The site on this DUF2187 domain-containing protein from Caryophanon poses a problem of mixed chemistry. Its strands and loops expose aliphatic and aromatic side chains among asparagines and charges of both signs, so a binder has to cover the greasy patches while compensating the polar groups for the water they lose.

The target sequence is: MVKAAVGDHITFTRFNLDLAGTVQKLYDNSVLVELTEDSFKLVMHEIPNEMTVVNHRNYKIVEQMDKAV

The starting design, a helical minibinder of 88 residues, is: MSSSNKKLIKILRKMIKVSEKIKKKPTKKDKKELKKLVKQFKKIAKNSSEEIKLYGQILKSLIKIGVGDADDHIGFAKDIIKELEAQN

The predicted pose of the binder on its target:
């Protein structure tokens, strides 16, 4: 299991929706994530702000260099 | 450790215990108790740092996800305990 670092872009499923955000802080069990604007718009009726937490088992890291070769 | 942090840690430990019960067998009683514990956390957090207020908001949102993936709020409750213990 590869843990994300601060600044990484991640995706995860919540509320039966595919959400994305940027890692703001690491904890032992989870990451603090700031949701993208588009993801927050999808869930803003359920959560009061764009910050949430995702267990390390429940997200995937988006590779920014996964464009080449 | 601050008196406020000690109260928050006690609440978080109770949340973990109740959430583990819900994970094994969901009941309305335990879900109501979990919501009560989040309210207690937020009442103390109201006069606390912005970080602790954020913890309460996130915990509330995570329990709305419900029984299907309790690991998110159980894991976060443990993470908060470590953060609060590290502040003292």
């Amino acid at each position: 299991m590869v843990k994300a670092a601060v600044g990484d872009h991640i995706t995860f499923t919540r509320f039966n929706l595919d959400l994305a955000g940027t890692v703001q802080k690491l904890y032992d069990n989870s990451v603090l994530v700031e949701l993208t604007e588009d993801s927050f718009k999808l869930v803003m009726h359920e959560i009061p702000n764009e910050m949430t937490v995702v267990n390390h088992r429940n997200y995937k890291i988006v590779e920014q260099m996964d464009k080449a070769v | 450790m601050s008196s406020s942090n000690k109260k928050l840690i006690k609440i978080l430990r109770k949340m973990i215990k109740v959430s583990e019960k819900i994970k094994k067998k969901p009941t309305k009683k335990d879900k109501k108790e979990l919501k009560k514990l989040v309210k207690q956390f937020k009442k103390i957090a109201k006069n606390s740092s912005e970080e602790i207020k954020l913890y309460g908001q996130i915990l509330k949102s995570l329990i709305k996800i419900g029984v299907g993936d309790a690991d998110d709020h159980i894991g976060f409750a443990k993470d908060i305990i470590k953060e609060l213990e590290a502040q003292n």

All structures and binding effects here are computed estimates that await experimental confirmation.

The binder docks through its third helix. Its Ile58, Ile65 and Phe76 supply hydrophobic contact, its Asp72 pairs with target Arg14, and its Asp79 hydrogen-bonds to target Asp28, Asn29 and Ser30. Each variant is compared with the working design, the best one so far.

Ile58→Phe/Asp72→Ser/Gly75→Gln/Asp79→Asn is predicted to make the design bind far worse. No reliable docked arrangement emerges, so there are no new contacts to read. Removing both well-connected carboxylates while adding bulk to the binding face could be responsible, but the changes cannot be separated.

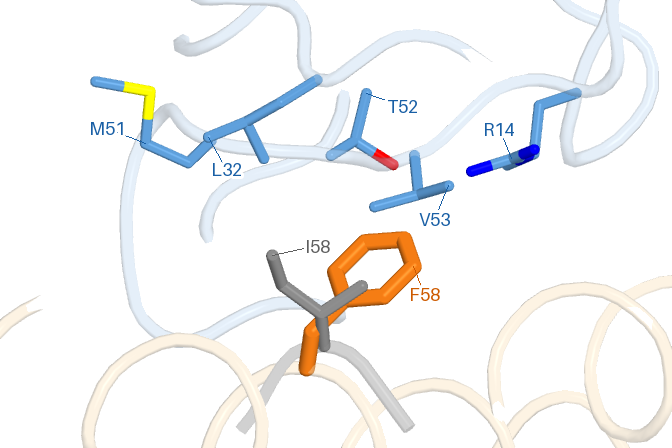
Ile58→Phe, with the old side chain in gray, the new in orange, and target Arg14, Leu32, Met51, Thr52 and Val53 in blue. In every panel, a dashed line is a polar contact in that particular model; a bond that most other predictions lack is treated as absent in the text.

Leu54→Phe/Ile65→Asp: a better predicted binder. Leu54 only grazed the target, whereas the phenyl ring rests on target Leu32 and Met51. Asp65 keeps the isoleucine's contact with target Arg14 and Phe15 and adds a hydrogen bond to the Phe15 backbone. Either gain may outweigh the lost salt bridge from binder Glu51 to target Lys25. Both changes enter the working design.

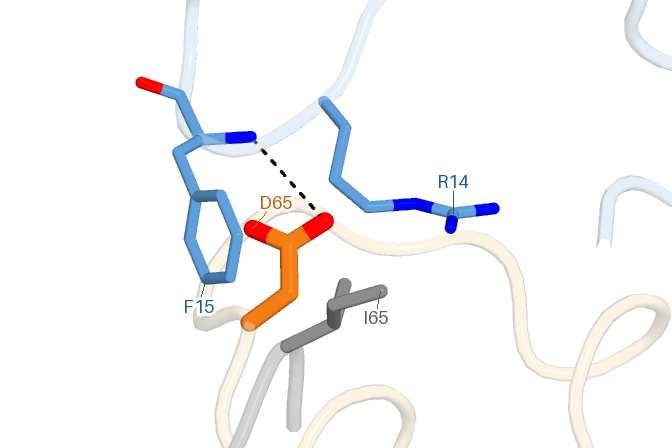
Ile65→Asp beside target Arg14 and Phe15.

In the Ser19→Leu/Ile52→Thr/Asp65→Ala/Asp69→Ile variant, the modelled interaction is roughly preserved. Ala65 still lies against target Arg14 and Phe15 without the backbone bond, and position 69 trades a hydrogen bond to target Asn58 for packing against Arg14. Binder positions 19 and 52 stay off the target, and nothing is adopted.

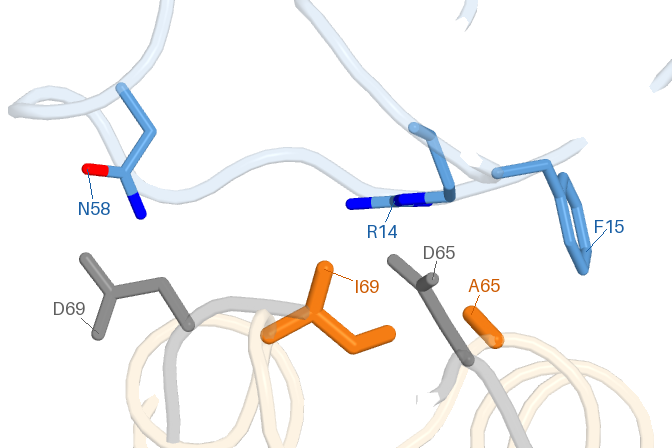
Asp65→Ala and Asp69→Ile with target Arg14, Phe15 and Asn58.

The computed binding call for Gly75→Ala is essentially no change. The new methyl reaches target Asn29 and Asn55, which glycine only brushed, but binder Asp65 loses its backbone hydrogen bond, perhaps offsetting this. The glycine stays.

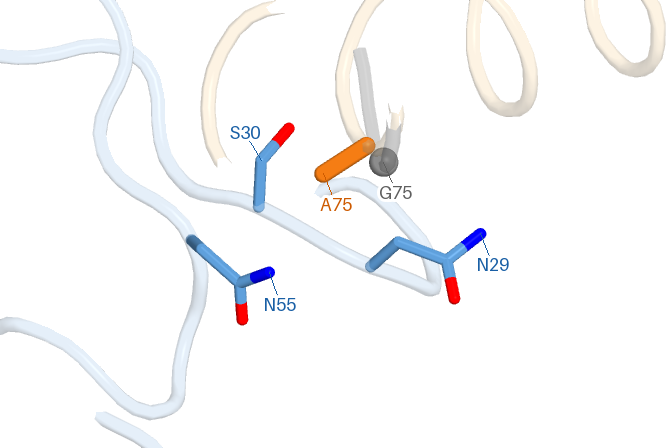
Gly75→Ala near target Asn29, Ser30 and Asn55.

Leu62→Val/Asp65→Val/Gly75→His/Lys82→Tyr makes predicted binding far worse. His75 gains a hydrogen bond to target Asn55, but Val65 cannot make the one to target Phe15, and Tyr82 gives up the salt bridge to target Asp28. Val62 remains marginal, like the leucine. These losses look modest for so large a fall, and a ring in place of glycine may be hard to accommodate.

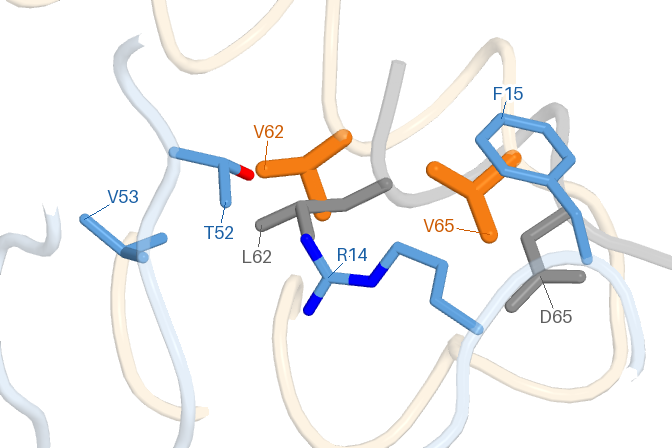
Asp65→Val and Leu62→Val with target Arg14, Phe15, Thr52 and Val53.

Phe54→Lys/Gln57→His/Asp72→Ser/Phe76→Tyr: a worse binder, by prediction. Lys54 largely leaves the target's Leu32 and Met51 patch, and His57 loosens the contact with target Pro48. Ser72 keeps a hydrogen bond to target Asn58 but loses Arg14 and the Asn55 backbone. Tyr76 packs as phenylalanine did, so suspicion falls mainly on binder positions 54 and 72.

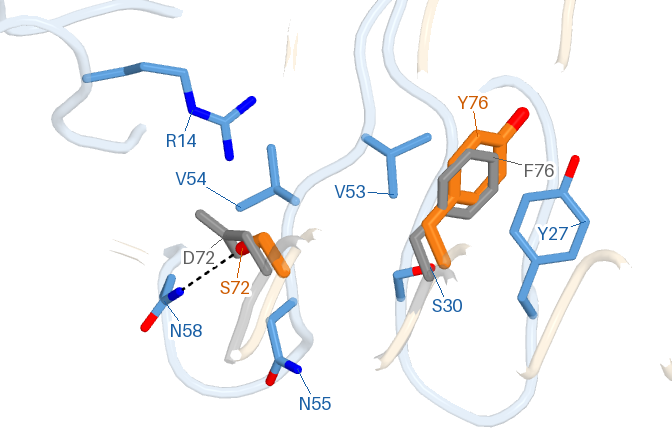
Asp72→Ser and Phe76→Tyr with target Arg14, Tyr27, Val53, Asn55 and Asn58.

In the Lys82→Ser variant, the computed interaction is about the same, and the working design stands. The salt bridge to target Asp28 disappears at little apparent cost, as often happens when water can solvate the separated partners.

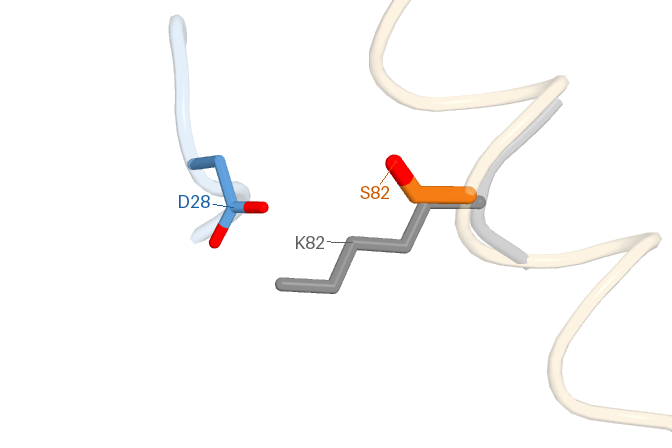
Lys82→Ser opposite target Asp28.

The binding call for Glu33→Arg/Asp65→Ala/His73→Leu/Gly75→Ala is a predicted gain, and all four are carried forward. Ala75 again fills space by target Asn29 and Asn55, while Ala65 keeps its packing and drops its hydrogen bond. Neither alanine brought a gain earlier, and binder positions 33 and 73 make no lasting target contact, so the contacts leave this result unexplained.

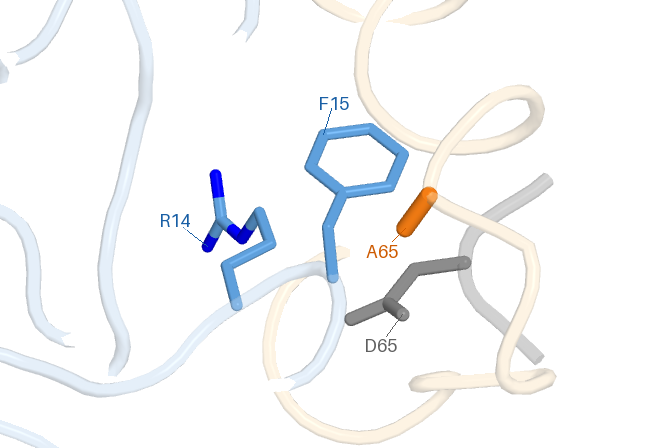
Asp65→Ala against target Arg14 and Phe15.

With Ser19→Val/Asp69→Ile, the design is expected to bind much as before, and neither change is kept. Ile69 lies along target Arg14, which the aspartate now only skims, while position 19 remains away from the interface. That extra packing seems insufficient here.

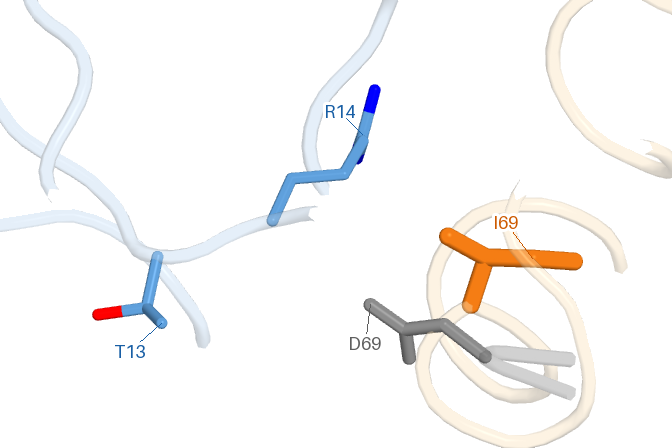
Asp69→Ile near target Thr13 and Arg14.

Met15→Gln/Leu62→His/Gly68→Ala/Asp69→Ile: a better binder in the model, and the new working design. Ala68 reaches target Phe15, which glycine did not, and Ile69 again meets target Arg14. Binder Gln15 and His62 hold no steady contact, though binder Glu51 now engages target Lys25 and Tyr27. A helix-favoring methyl against an aromatic ring is a plausible contributor, but Ala68 is not tested alone.

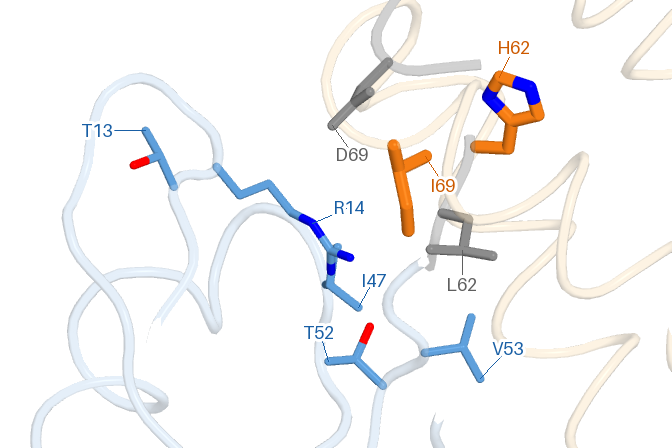
Asp69→Ile and Leu62→His with target Thr13, Arg14, Ile47, Thr52 and Val53.

In the Phe54→Leu/Gln57→Ser/Asp72→Gln/Glu83→Gln variant, the predicted interaction is greatly weakened. Leu54 and Ser57 keep their predecessors' partners, and Gln83 settles against target Tyr27. The conspicuous loss is at Gln72, which touches target Val53 and still bonds to Asn58 but gives up the Arg14 salt bridge and the Asn55 backbone bond. A neutral amide appears a poor substitute for this carboxylate.

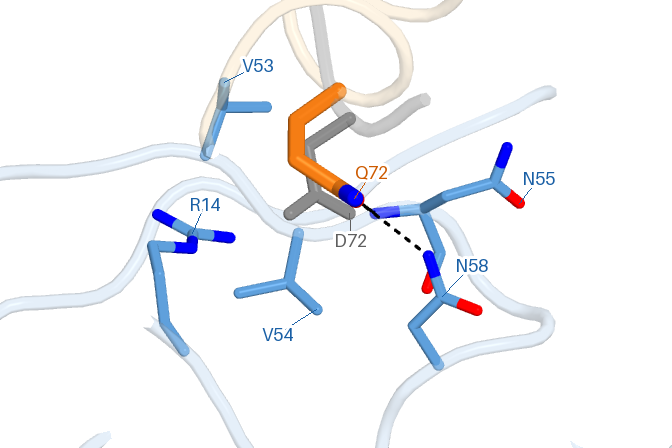
Asp72→Gln among target Arg14, Val53, Val54, Asn55 and Asn58.

The computed call for Lys21→Arg is no appreciable change, so the lysine stays. Both side chains are positive, and neither holds a target contact from this position on the first helix.

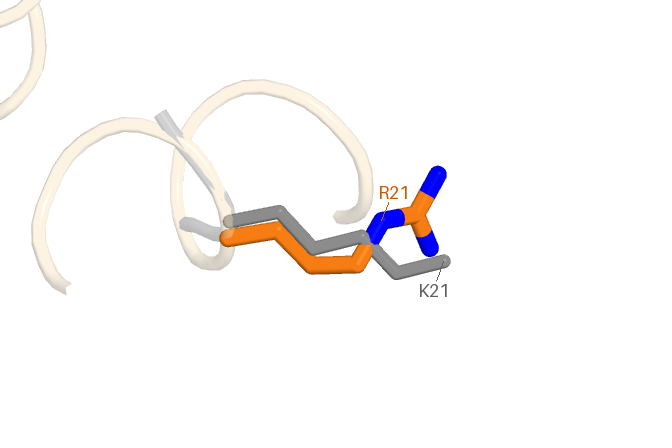
Lys21→Arg, with no target residue close enough to draw.

Ile52→Thr/Ala65→Ile/Ala68→Pro/Ala75→Gly is predicted to make the design bind far worse. Ile65 adds target Ile47 to its contacts, but Pro68 loses target Phe15 and Gly75 withdraws from target Asn29 and Asn55. Thr52 remains off the interface. Proline and glycine both tend to destabilize helices, so the binding helix itself may suffer.

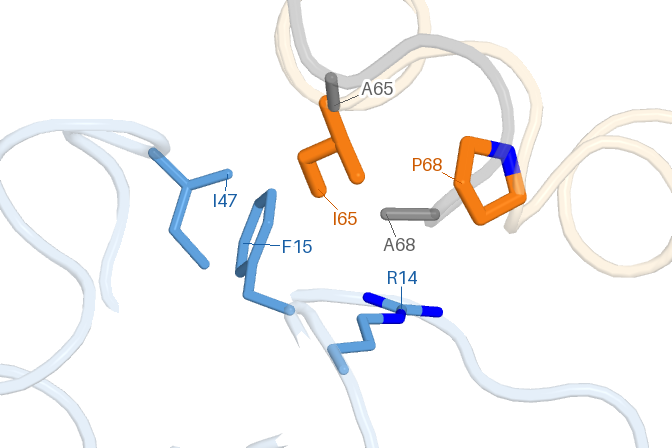
Ala65→Ile and Ala68→Pro with target Arg14, Phe15 and Ile47.

Phe54→Leu/Asp79→Gly: a worse predicted binder. Leu54 this time only grazes target Leu32, and Gly79 forfeits the packing on target Tyr27 and all the hydrogen bonds to Asp28, Asn29 and Ser30. Losing that network probably matters, although the smaller side chain at 54 may share the blame.

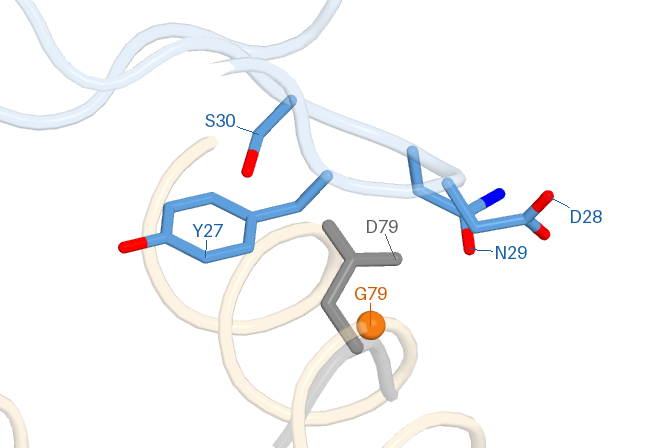
Asp79→Gly beside target Tyr27, Asp28, Asn29 and Ser30.

In the Tyr55→Glu variant, the modelled interaction is strengthened, and the change joins the working design. The tyrosine had no steady partner, whereas Glu55 lies against target Tyr27 and hydrogen-bonds to it, taking over from binder Glu51. Binder Ser61 also picks up target Pro48 and Asn49, but it did so in the previous variant too, which makes the carboxylate's fit to the phenol the likelier explanation.

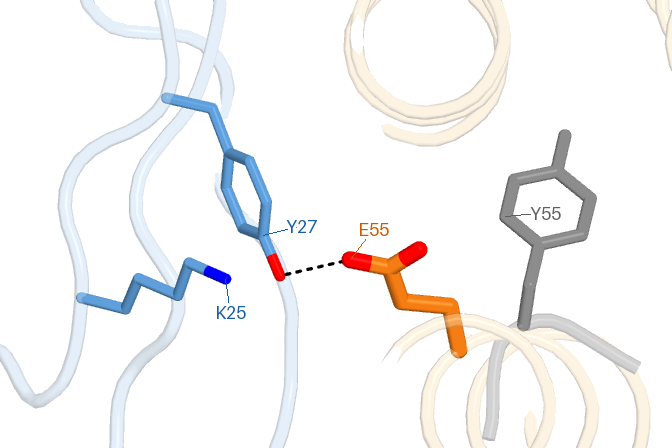
Tyr55→Glu with target Lys25 and Tyr27.

The binding call for Phe54→Ser/Asp72→Ile/Lys78→Glu/Glu83→Ala is a large predicted loss. Ser54 lets go of target Leu32, Ile72 exchanges the aspartate's whole polar network for contact with target Val53, and Ala83 loses target Lys25 and Tyr27. Position 78 stays peripheral. Several attachments fail together, so none can be singled out.

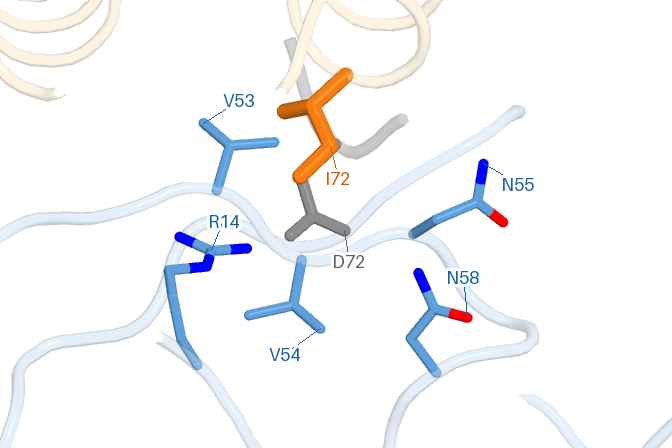
Asp72→Ile among target Arg14, Val53, Val54, Asn55 and Asn58.

The best design overall carries Met15→Gln/Glu33→Arg/Leu54→Phe/Tyr55→Glu/Leu62→His/Ile65→Ala/Gly68→Ala/Asp69→Ile/His73→Leu/Gly75→Ala. It is predicted to bind far better than the start, with a confidently modelled interface in which its His62 now touches target Ile47 and hydrogen-bonds to Thr52.

Its sequence is: MSSSNKKLIKILRKQIKVSEKIKKKPTKKDKKRLKKLVKQFKKIAKNSSEEIKFEGQILKSHIKAGVAIADDLIAFAKDIIKELEAQN

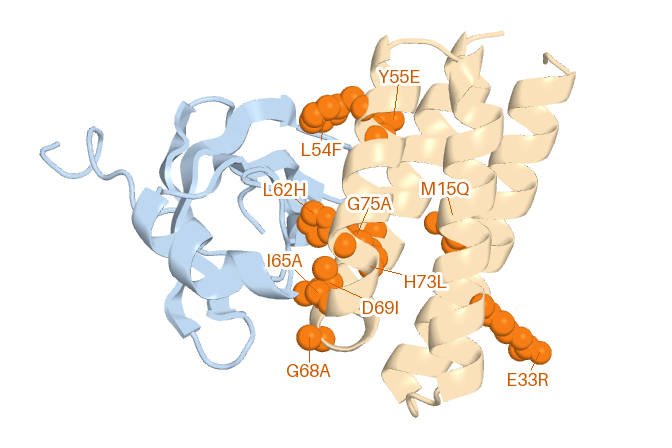
The final complex, with the target pale blue, the binder pale orange and the side chains that differ from the start as orange spheres.

Against this target, the predictions favor a helix with carboxylates at specific points: Asp72 for target Arg14, Asn55 and Asn58, Asp79 for the target's Asp28 to Ser30 segment, and Glu55 for target Tyr27, the only gain traced to a single change. They also favor Phe54 over target Leu32, an aromatic ring at 76 against target Tyr27 and Val53, and alanines at 65, 68 and 75, where the helix passes target Phe15, Asn29 and Asn55. These preferences rest mostly on grouped changes and modelled contacts. The salt bridge from binder Lys82 looks dispensable. With the same caution, the predictions argue against replacing Asp72 or Asp79, making position 54 smaller or polar, and putting bulk at 75 or proline at 68.